The surface this nanobody covers is a patch of helices and loops on a DUF732 domain-containing protein from Mycobacterium, where hydrophobic side chains lie beside acidic and small polar ones.

Target sequence: MSTAGVLSAPLAEADQADDAFIATLEQHGLIVTDTSAFIAMGRAACGRLDKGQTPVAAALSVARDSDLSPHEAGYFIASSINSYCPQHKNLLPRH

Starting nanobody: QVQLVESGGGLVQPGGSLRLSCAASGFTVSDYSMGWFRQDPGKEREFVAALFWSDGSTAYADSVKGRFTISRDNAKNTLYLQMNNPKPEDTAVYYCARLPGDRKVILYSSIPYWGQGTQVTVSS

Predicted complex (target, then binder):
């Protein structure tokens, strides 16, 4: 098992979540050319849900404020929940 | 007939420089967002650089920022990748692509046109 490609980061718990977030988007074929901007958007999405926005409303806000289509924004919100605010997982659609 | 033909690859020393070209036909390069990607054997293609048509802005993978520059020459209908200070990890086949839109998020499966690739080898 090689550790060369794994970030060893005693001060980088946030970096691990950020790396996982971007990797999840890329696994679904979304190549993000501005990773820092999208990480900030993903973390901000959790704030919208904390304030009581529905995932649909949050996705529409993200689509309005970014290059994402409404469909892509829905996936983005789901990825944000899974990476940054798993307490909101009950808001994700089943099946 | 849209066609993209890369050239300029070859062997380069670490710390040297190399310029890749992508000659386009069947469309005007300044009307489209364009990108460079690269691929190691056995791996997925990875993003290197993009040039967005509407505002002329550029984006780069973190691993190449400050070393590589994407540009175009509209008179020659050609996209370039200037590779300064290449490192052994930059060894790959480099592809140019016409991107499907003008977005900072690129859906890989929707890229409609790719070149054939040009090999860059950075000696160690």
């Amino acid at each position: 098992m090689s550790t060369a490609g794994v970030l060893s980061a005693p001060l980088a718990e946030a970096d691990q979540a950020d790396d996982a977030f971007i990797a999840t988007l890329e696994q679904h074929g979304l190549i993000v050319t501005d990773t820092s901007a999208f990480i900030a958007m993903g973390r901000a999405a959790c704030g919208r849900l904390d304030k009581g926005q529905t995932p649909v409303a949050a996705a529409l806000s993200v689509a309005r404020d970014s290059d994402l289509s409404p469909h892509e924004a829905g996936y983005f919100i789901a990825s944000s929940i899974n990476s940054y605010c798993p307490q909101h997982k009950n808001l994700l659609p089943r099946h | 007939q849209v066609q993209l033909v890369e050239s300029g690859g070859g062997l380069v020393q670490p710390g040297g420089s190399l310029r890749l070209s992508c000659a386009a036909s069947g469309f005007t390069v300044s009307d489209y967002s364009m990108g460079w990607f690269r691929q190691d054997p056995g791996k997925e293609r990875e993003f290197v650089a993009a040039l967005f048509w509407s505002d002329g802005s550029t984006a780069y993978a973190d691993s190449v920022k400050g070393r590589f520059t994407i540009s175009r020459d509209n008179a020659k209908n050609t996209l370039y990748l200037q590779m300064n200070n290449p490192k052994p990890e930059d060894t790959a086949v480099y592809y140019c692509a016409r991107l499907p839109g003008d977005r900072k998020v690129i859906l890989y499966s929707s890229i409609p046109y790719w070149g054939q690739g040009t090999q860059v080898t950075v000696s160690s």

Numbering runs sequentially along each chain and follows no antibody scheme. Every structure here is predicted, and every verdict on binding is computed from those structures rather than measured. Each mutant is compared with the parent sequence, the best design so far. The starting nanobody has no reliably predicted position on the target.

## Mutant 1

Q: Suppose F52Y+D102W were introduced. What would happen to binding?

A: It would probably weaken. The binder's CDR2 gains a hydroxyl and its CDR3 trades an acid for a large ring, but neither version docks convincingly, so contacts cannot explain the decline.

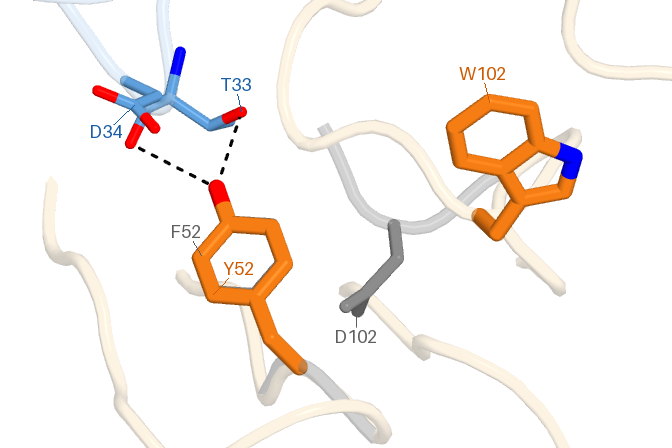
F52Y+D102W near target Thr33 and Asp34, with the old binder laid onto the new pose; old side chains are gray, new ones orange and target residues blue. Only one of the repeated predictions is pictured each time, with dashes for its possible hydrogen bonds; the discussion ignores those that don't recur across predictions.

## Mutant 2

Q: Would ordering V105I give me a better binder?

A: No, a worse one is predicted. This CDR3 side chain grows by one carbon and stays beta-branched, and the binding position remains uncertain.

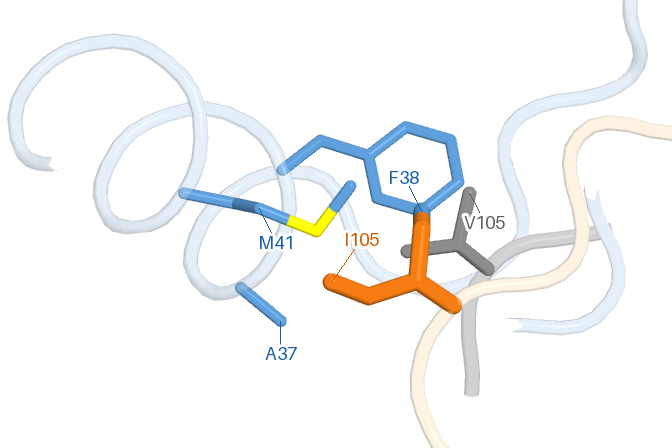
V105I near target Ala37, Phe38 and Met41, with the old binder laid onto the new pose.

## Mutant 3

Q: Is binding preserved in I106H?

A: No, predicted binding is reduced. A polar ring replaces a hydrophobic CDR3 side chain, with no dependable contacts to interpret.

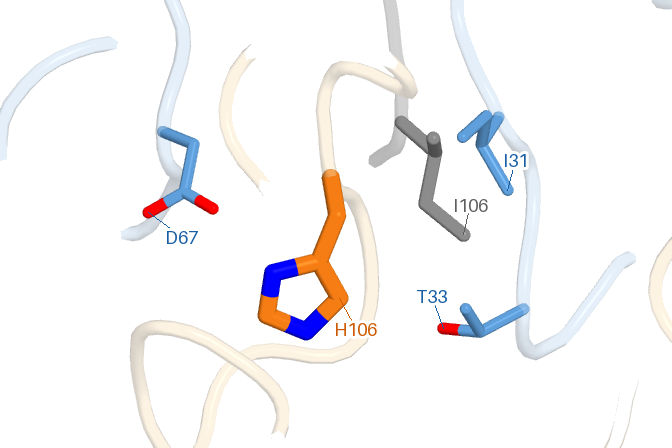
I106H with target Ile31, Thr33 and Asp67.

## Mutant 4

Q: Is R103P+V105P predicted to bind more strongly or more weakly than the parent sequence?

A: More weakly. Prolines stiffen CDR3 and remove backbone hydrogen-bond donors, though without a trustworthy complex that explanation is only a guess.

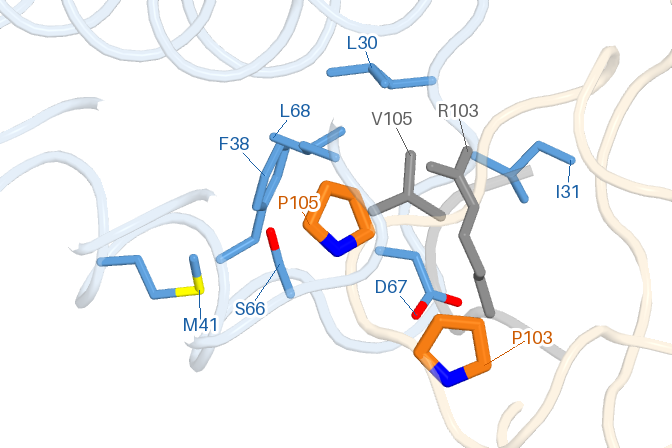
R103P+V105P with target Ile31, Phe38, Asp67 and Leu68.

## Mutant 5

Q: Is F52S+R103L expected to increase affinity?

A: No, a decrease is expected. CDR2 loses an aromatic ring and CDR3 a positive charge. The docking stays unresolved, and neither mutation can be singled out.

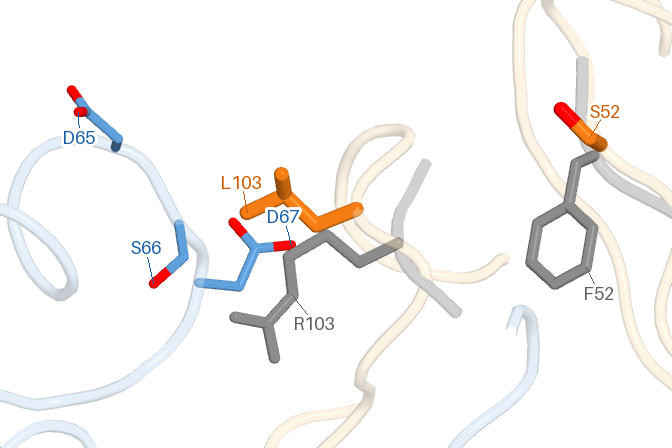
F52S+R103L near target Asp65, Ser66 and Asp67, with the old binder laid onto the new pose.

## Mutant 6

Q: What would you expect R103K+L107N to do to binding strength?

A: Probably weaken it. CDR3 keeps its charge and exchanges a leucine for an amide, again without settling on the target.

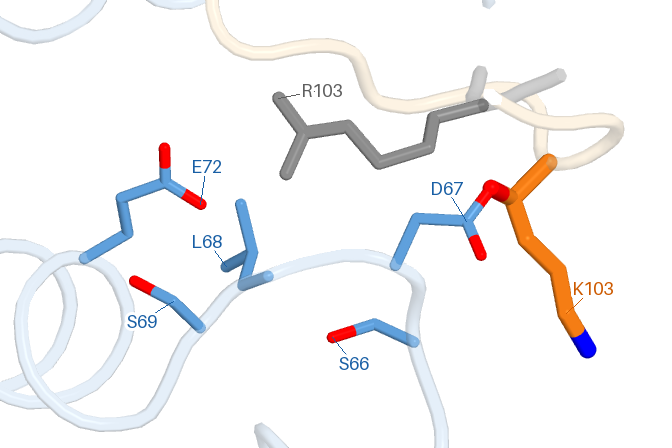
R103K with target Ser66, Asp67, Leu68 and Glu72.

## Mutant 7

Q: Suppose we introduce R103H+I106L. How would binding respond?

A: It would likely weaken. CDR3 loses most of one positive charge and shifts a side-chain branch, but no reliable pose shows why that matters. The starting design remains the parent sequence.

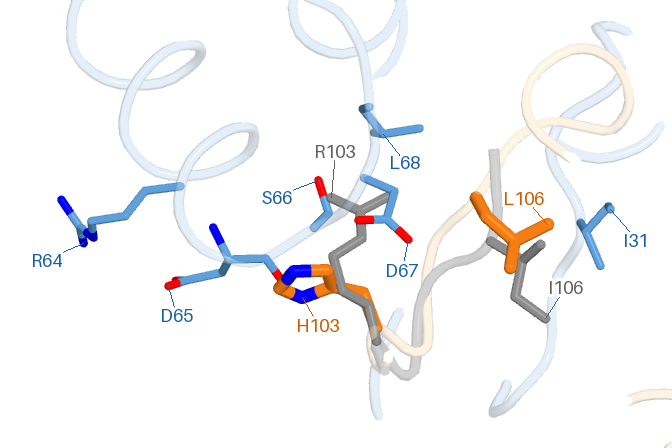
R103H+I106L near target Ile31, Asp65 and Asp67, with the old binder laid onto the new pose.

## Mutant 8

Q: Would ordering V105M give me a better binder than I have now?

A: Yes, a better one is predicted. The complex now takes a credible shape, with the binder's Met105 nestled against the target's Phe38, Leu68 and Phe76. A long, flexible, unbranched side chain plausibly reaches into this hydrophobic cluster as valine, isoleucine and proline cannot. V105M joins the parent sequence.

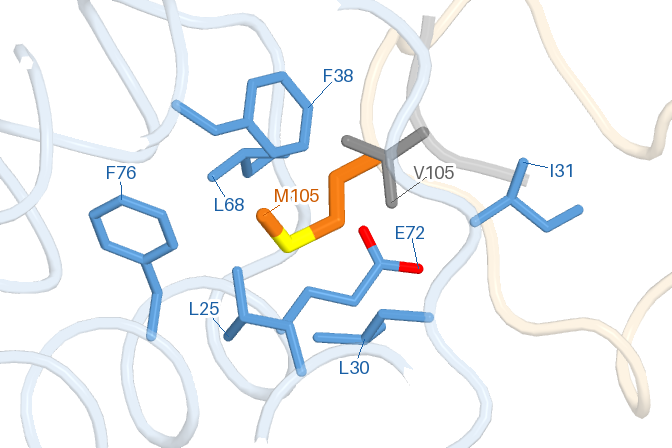
V105M with target Phe38, Leu68 and Phe76.

## Mutant 9

Q: Is binding preserved in F52W+I106M?

A: Preserved and greatly improved, by prediction. In CDR2, Phe52 only grazes the target's Thr33, whereas the broader Trp52 rests against it. In CDR3, Met106 keeps the isoleucine's packing and backbone hydrogen bond with target Ile31.

Nearby, the binder's Lys104 gains a salt bridge to target Asp34, Met105 a backbone hydrogen bond to target Asp67, and Tyr108 contact with target Leu30. The whole loop seems better seated, though the credit cannot be divided. Both mutations are carried forward.

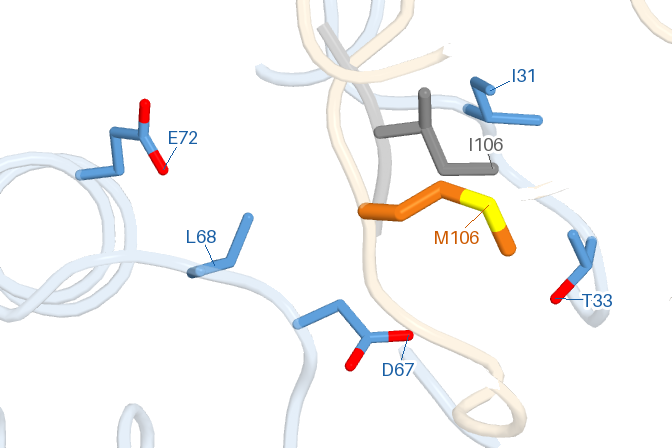
I106M with target Ile31, Thr33 and Asp67.

## Mutant 10

Q: Which describes K104Y+I111L, a stronger predicted binder or a weaker one?

A: A much weaker one, whose position on the target becomes uncertain. In the parent's CDR3, Lys104 pairs with target Asp34 and bonds through its backbone to target Thr33, while Ile111 lies against target Ile31. Tyrosine cannot form the salt bridge and leucine changes the hydrophobic fit, so either could be responsible.

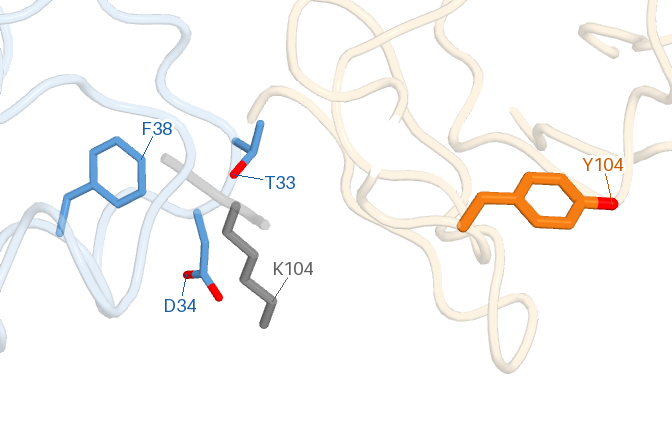
K104Y near target Thr33, Asp34 and Phe38, with the mutant laid onto the earlier design's pose.

## Mutant 11

Q: Is R103K+L107S expected to increase affinity?

A: Yes, an increase is expected. The binder's Lys103 loses arginine's hydrogen bonds to the backbone of target Arg64 and Asp65, but still lies along Asp65, Ser66 and Asp67 and keeps its backbone bond to Asp67. Ser107 trades leucine's contacts with target Gly29, Leu30, Leu68 and Glu72 for a hydrogen bond to Glu72.

The binder's Ser109 also bonds to that glutamate, and Pro100 meets target Asp67. Meanwhile the Lys104 salt bridge disappears, as do the contacts of Met105 and Tyr108 with target Leu30.

A small hydroxyl may suit the acidic Glu72 better than leucine does. Mutant 6 paired Lys103 with Asn107 and fared worse, but its parent differed, so it cannot isolate serine's role. Both mutations enter the parent sequence.

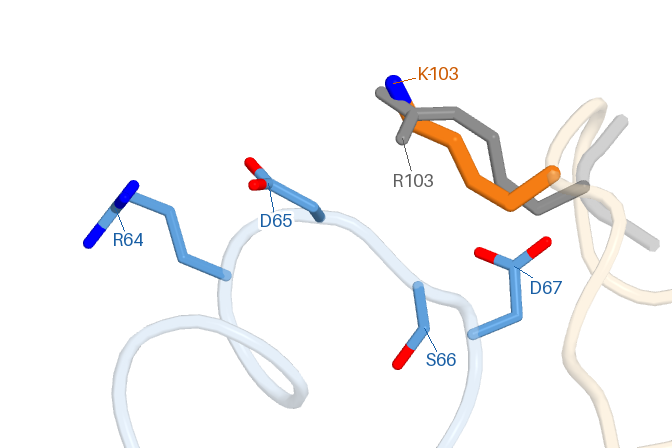
R103K with target Arg64, Asp65, Ser66 and Asp67.

## Mutant 12

Q: What would you expect L99I+S110N to do to binding?

A: Probably weaken it greatly. In CDR3, position 99 has no lasting target contact with either side chain. Ser110 brushes target Asp67, and Asn110 only skims Asp67, Leu68, Ser69 and Glu72. The binder's Pro100 loses its contact with Asp67, but these small shifts hardly explain so large a drop.

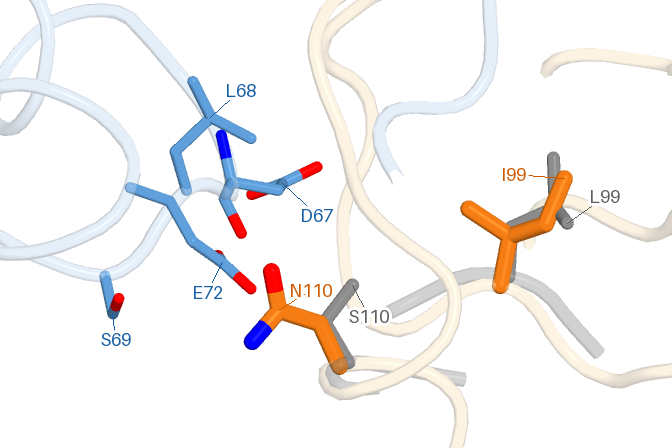
L99I+S110N with target Asp67, Leu68, Ser69 and Glu72.

## Mutant 13

Q: Suppose S110N were introduced alone. What would happen to binding?

A: Probably little change, and the parent sequence stays. Asn110 replaces serine's glancing contact with hydrogen bonds to target Glu72 and the Asp67 backbone, which may merely substitute for bonds to water. This implicates L99I in the previous drop, alone or in combination, perhaps because beta-branching distorts the base of CDR3.

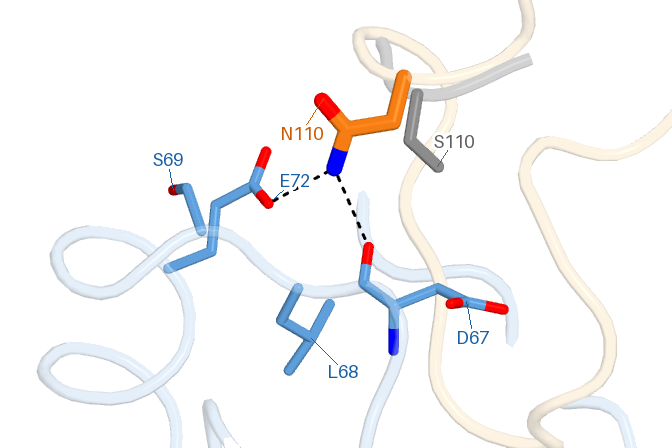
S110N with target Asp67, Leu68, Ser69 and Glu72.

## Mutant 14

Q: Would ordering D31T+S109G give me a better binder?

A: No, an equivalent one is predicted, so it is not adopted. The binder's position 31, in CDR1, makes no steady contact either way. Gly109 gives up the hydrogen bond to target Glu72, and framework Asp62 loses one to target Thr35, suggesting that both bonds are dispensable.

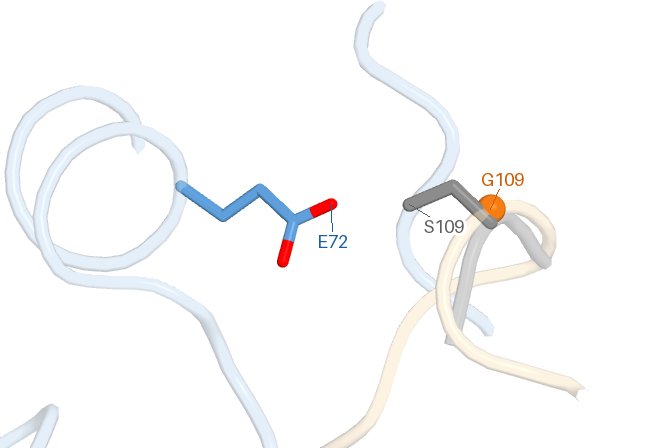
S109G with target Glu72.

## Mutant 15

Q: Is binding preserved in P100Q+K103G?

A: No, predicted binding is reduced. In CDR3, Gln100 still rests on target Asp67, but Gly103 makes only faint contact with the stretch that lysine covered. The backbone bonds from binder positions 102 and 103 to Asp67 vanish, although Ser110 moves against it. Losing a positive side chain beside two aspartates may hurt, as may loosening the loop with both mutations.

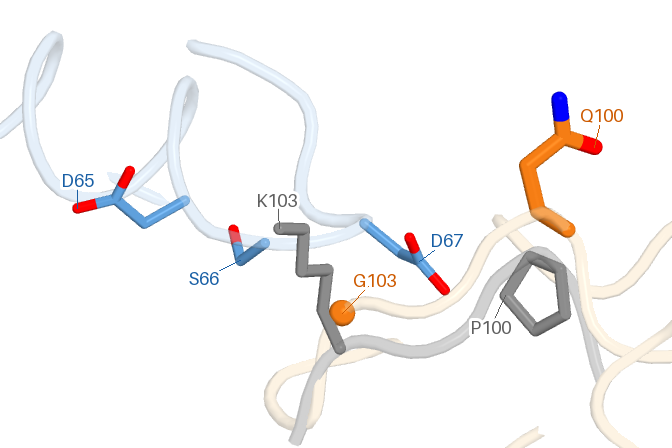
P100Q+K103G with target Asp65, Ser66 and Asp67.

## Mutant 16

Q: Is S109G+S110N predicted to be stronger or weaker than the parent sequence?

A: Neither; it comes out equivalent and is not kept. Gly109 drops its bond to target Glu72, while Asn110 bonds to Glu72 and the Asp67 backbone. The binder's Pro100 leaves Asp67 without evident cost, so that loss alone is unlikely to explain mutant 12.

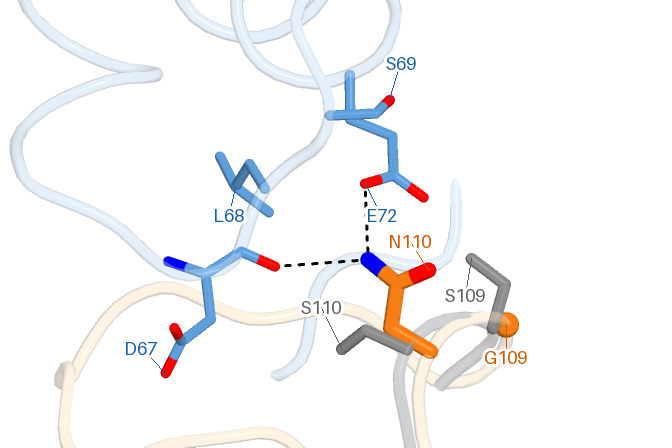
S109G+S110N with target Asp67, Leu68, Ser69 and Glu72.

## Mutant 17

Q: Is P112D expected to increase affinity?

A: No change is expected, and the parent sequence stands. Neither proline nor aspartate at this CDR3 position holds any contact with the target, which probably explains the tolerance.

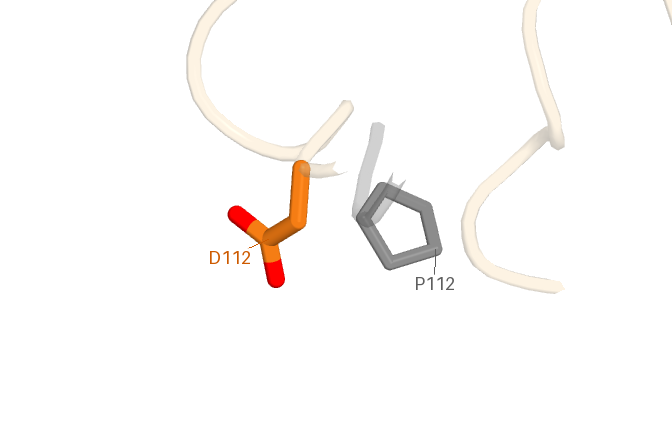
P112D, with no target residue close enough to be drawn.

## What this target wants

The best design overall is mutant 11, carrying F52W+R103K+V105M+I106M+L107S. Its interface is confidently modelled, and its predicted binding is far better than that of the start.

Final nanobody: QVQLVESGGGLVQPGGSLRLSCAASGFTVSDYSMGWFRQDPGKEREFVAALWWSDGSTAYADSVKGRFTISRDNAKNTLYLQMNNPKPEDTAVYYCARLPGDKKMMSYSSIPYWGQGTQVTVSS

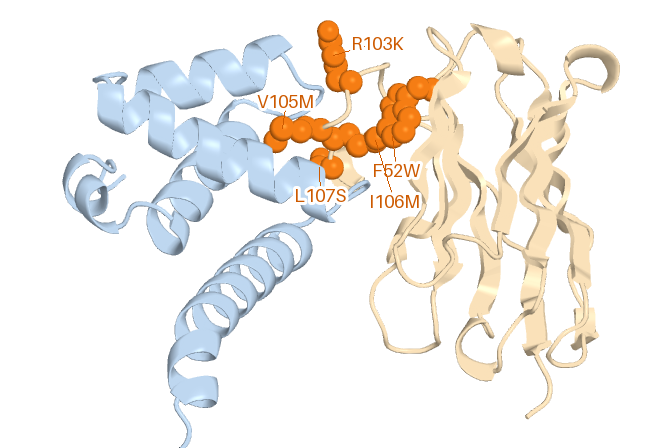
The final complex, with the target pale blue, the binder pale orange and side chains that differ from the start as orange spheres.

The predictions favor a long, flexible hydrophobic side chain at binder position 105, where methionine meets target Phe38, Met41, Leu68 and Phe76. They also favor a hydrophobic cradle for target Ile31, made from Met106, Tyr108, Ile111 and framework Phe37 and Phe47, with the broad ring of Trp52 against target Thr33.

Backbone hydrogen bonds hold CDR3 in the model: binder residues 101, 102, 103 and 105 bond to target Asp67, Met106 to Ile31, and Tyr108 to Gly29. Along the acidic edge, the favored pair is a long, positive Lys103 beside target Asp65 and Asp67 and a small, polar Ser107 at Glu72.

The predictions argue against isoleucine at binder positions 99 and 105, prolines at 103 and 105 together, and the pairs K104Y+I111L and P100Q+K103G. Binder positions 31, 109, 110 and 112 tolerate the changes tried, but extra hydrogen bonds from position 110 bring no predicted gain.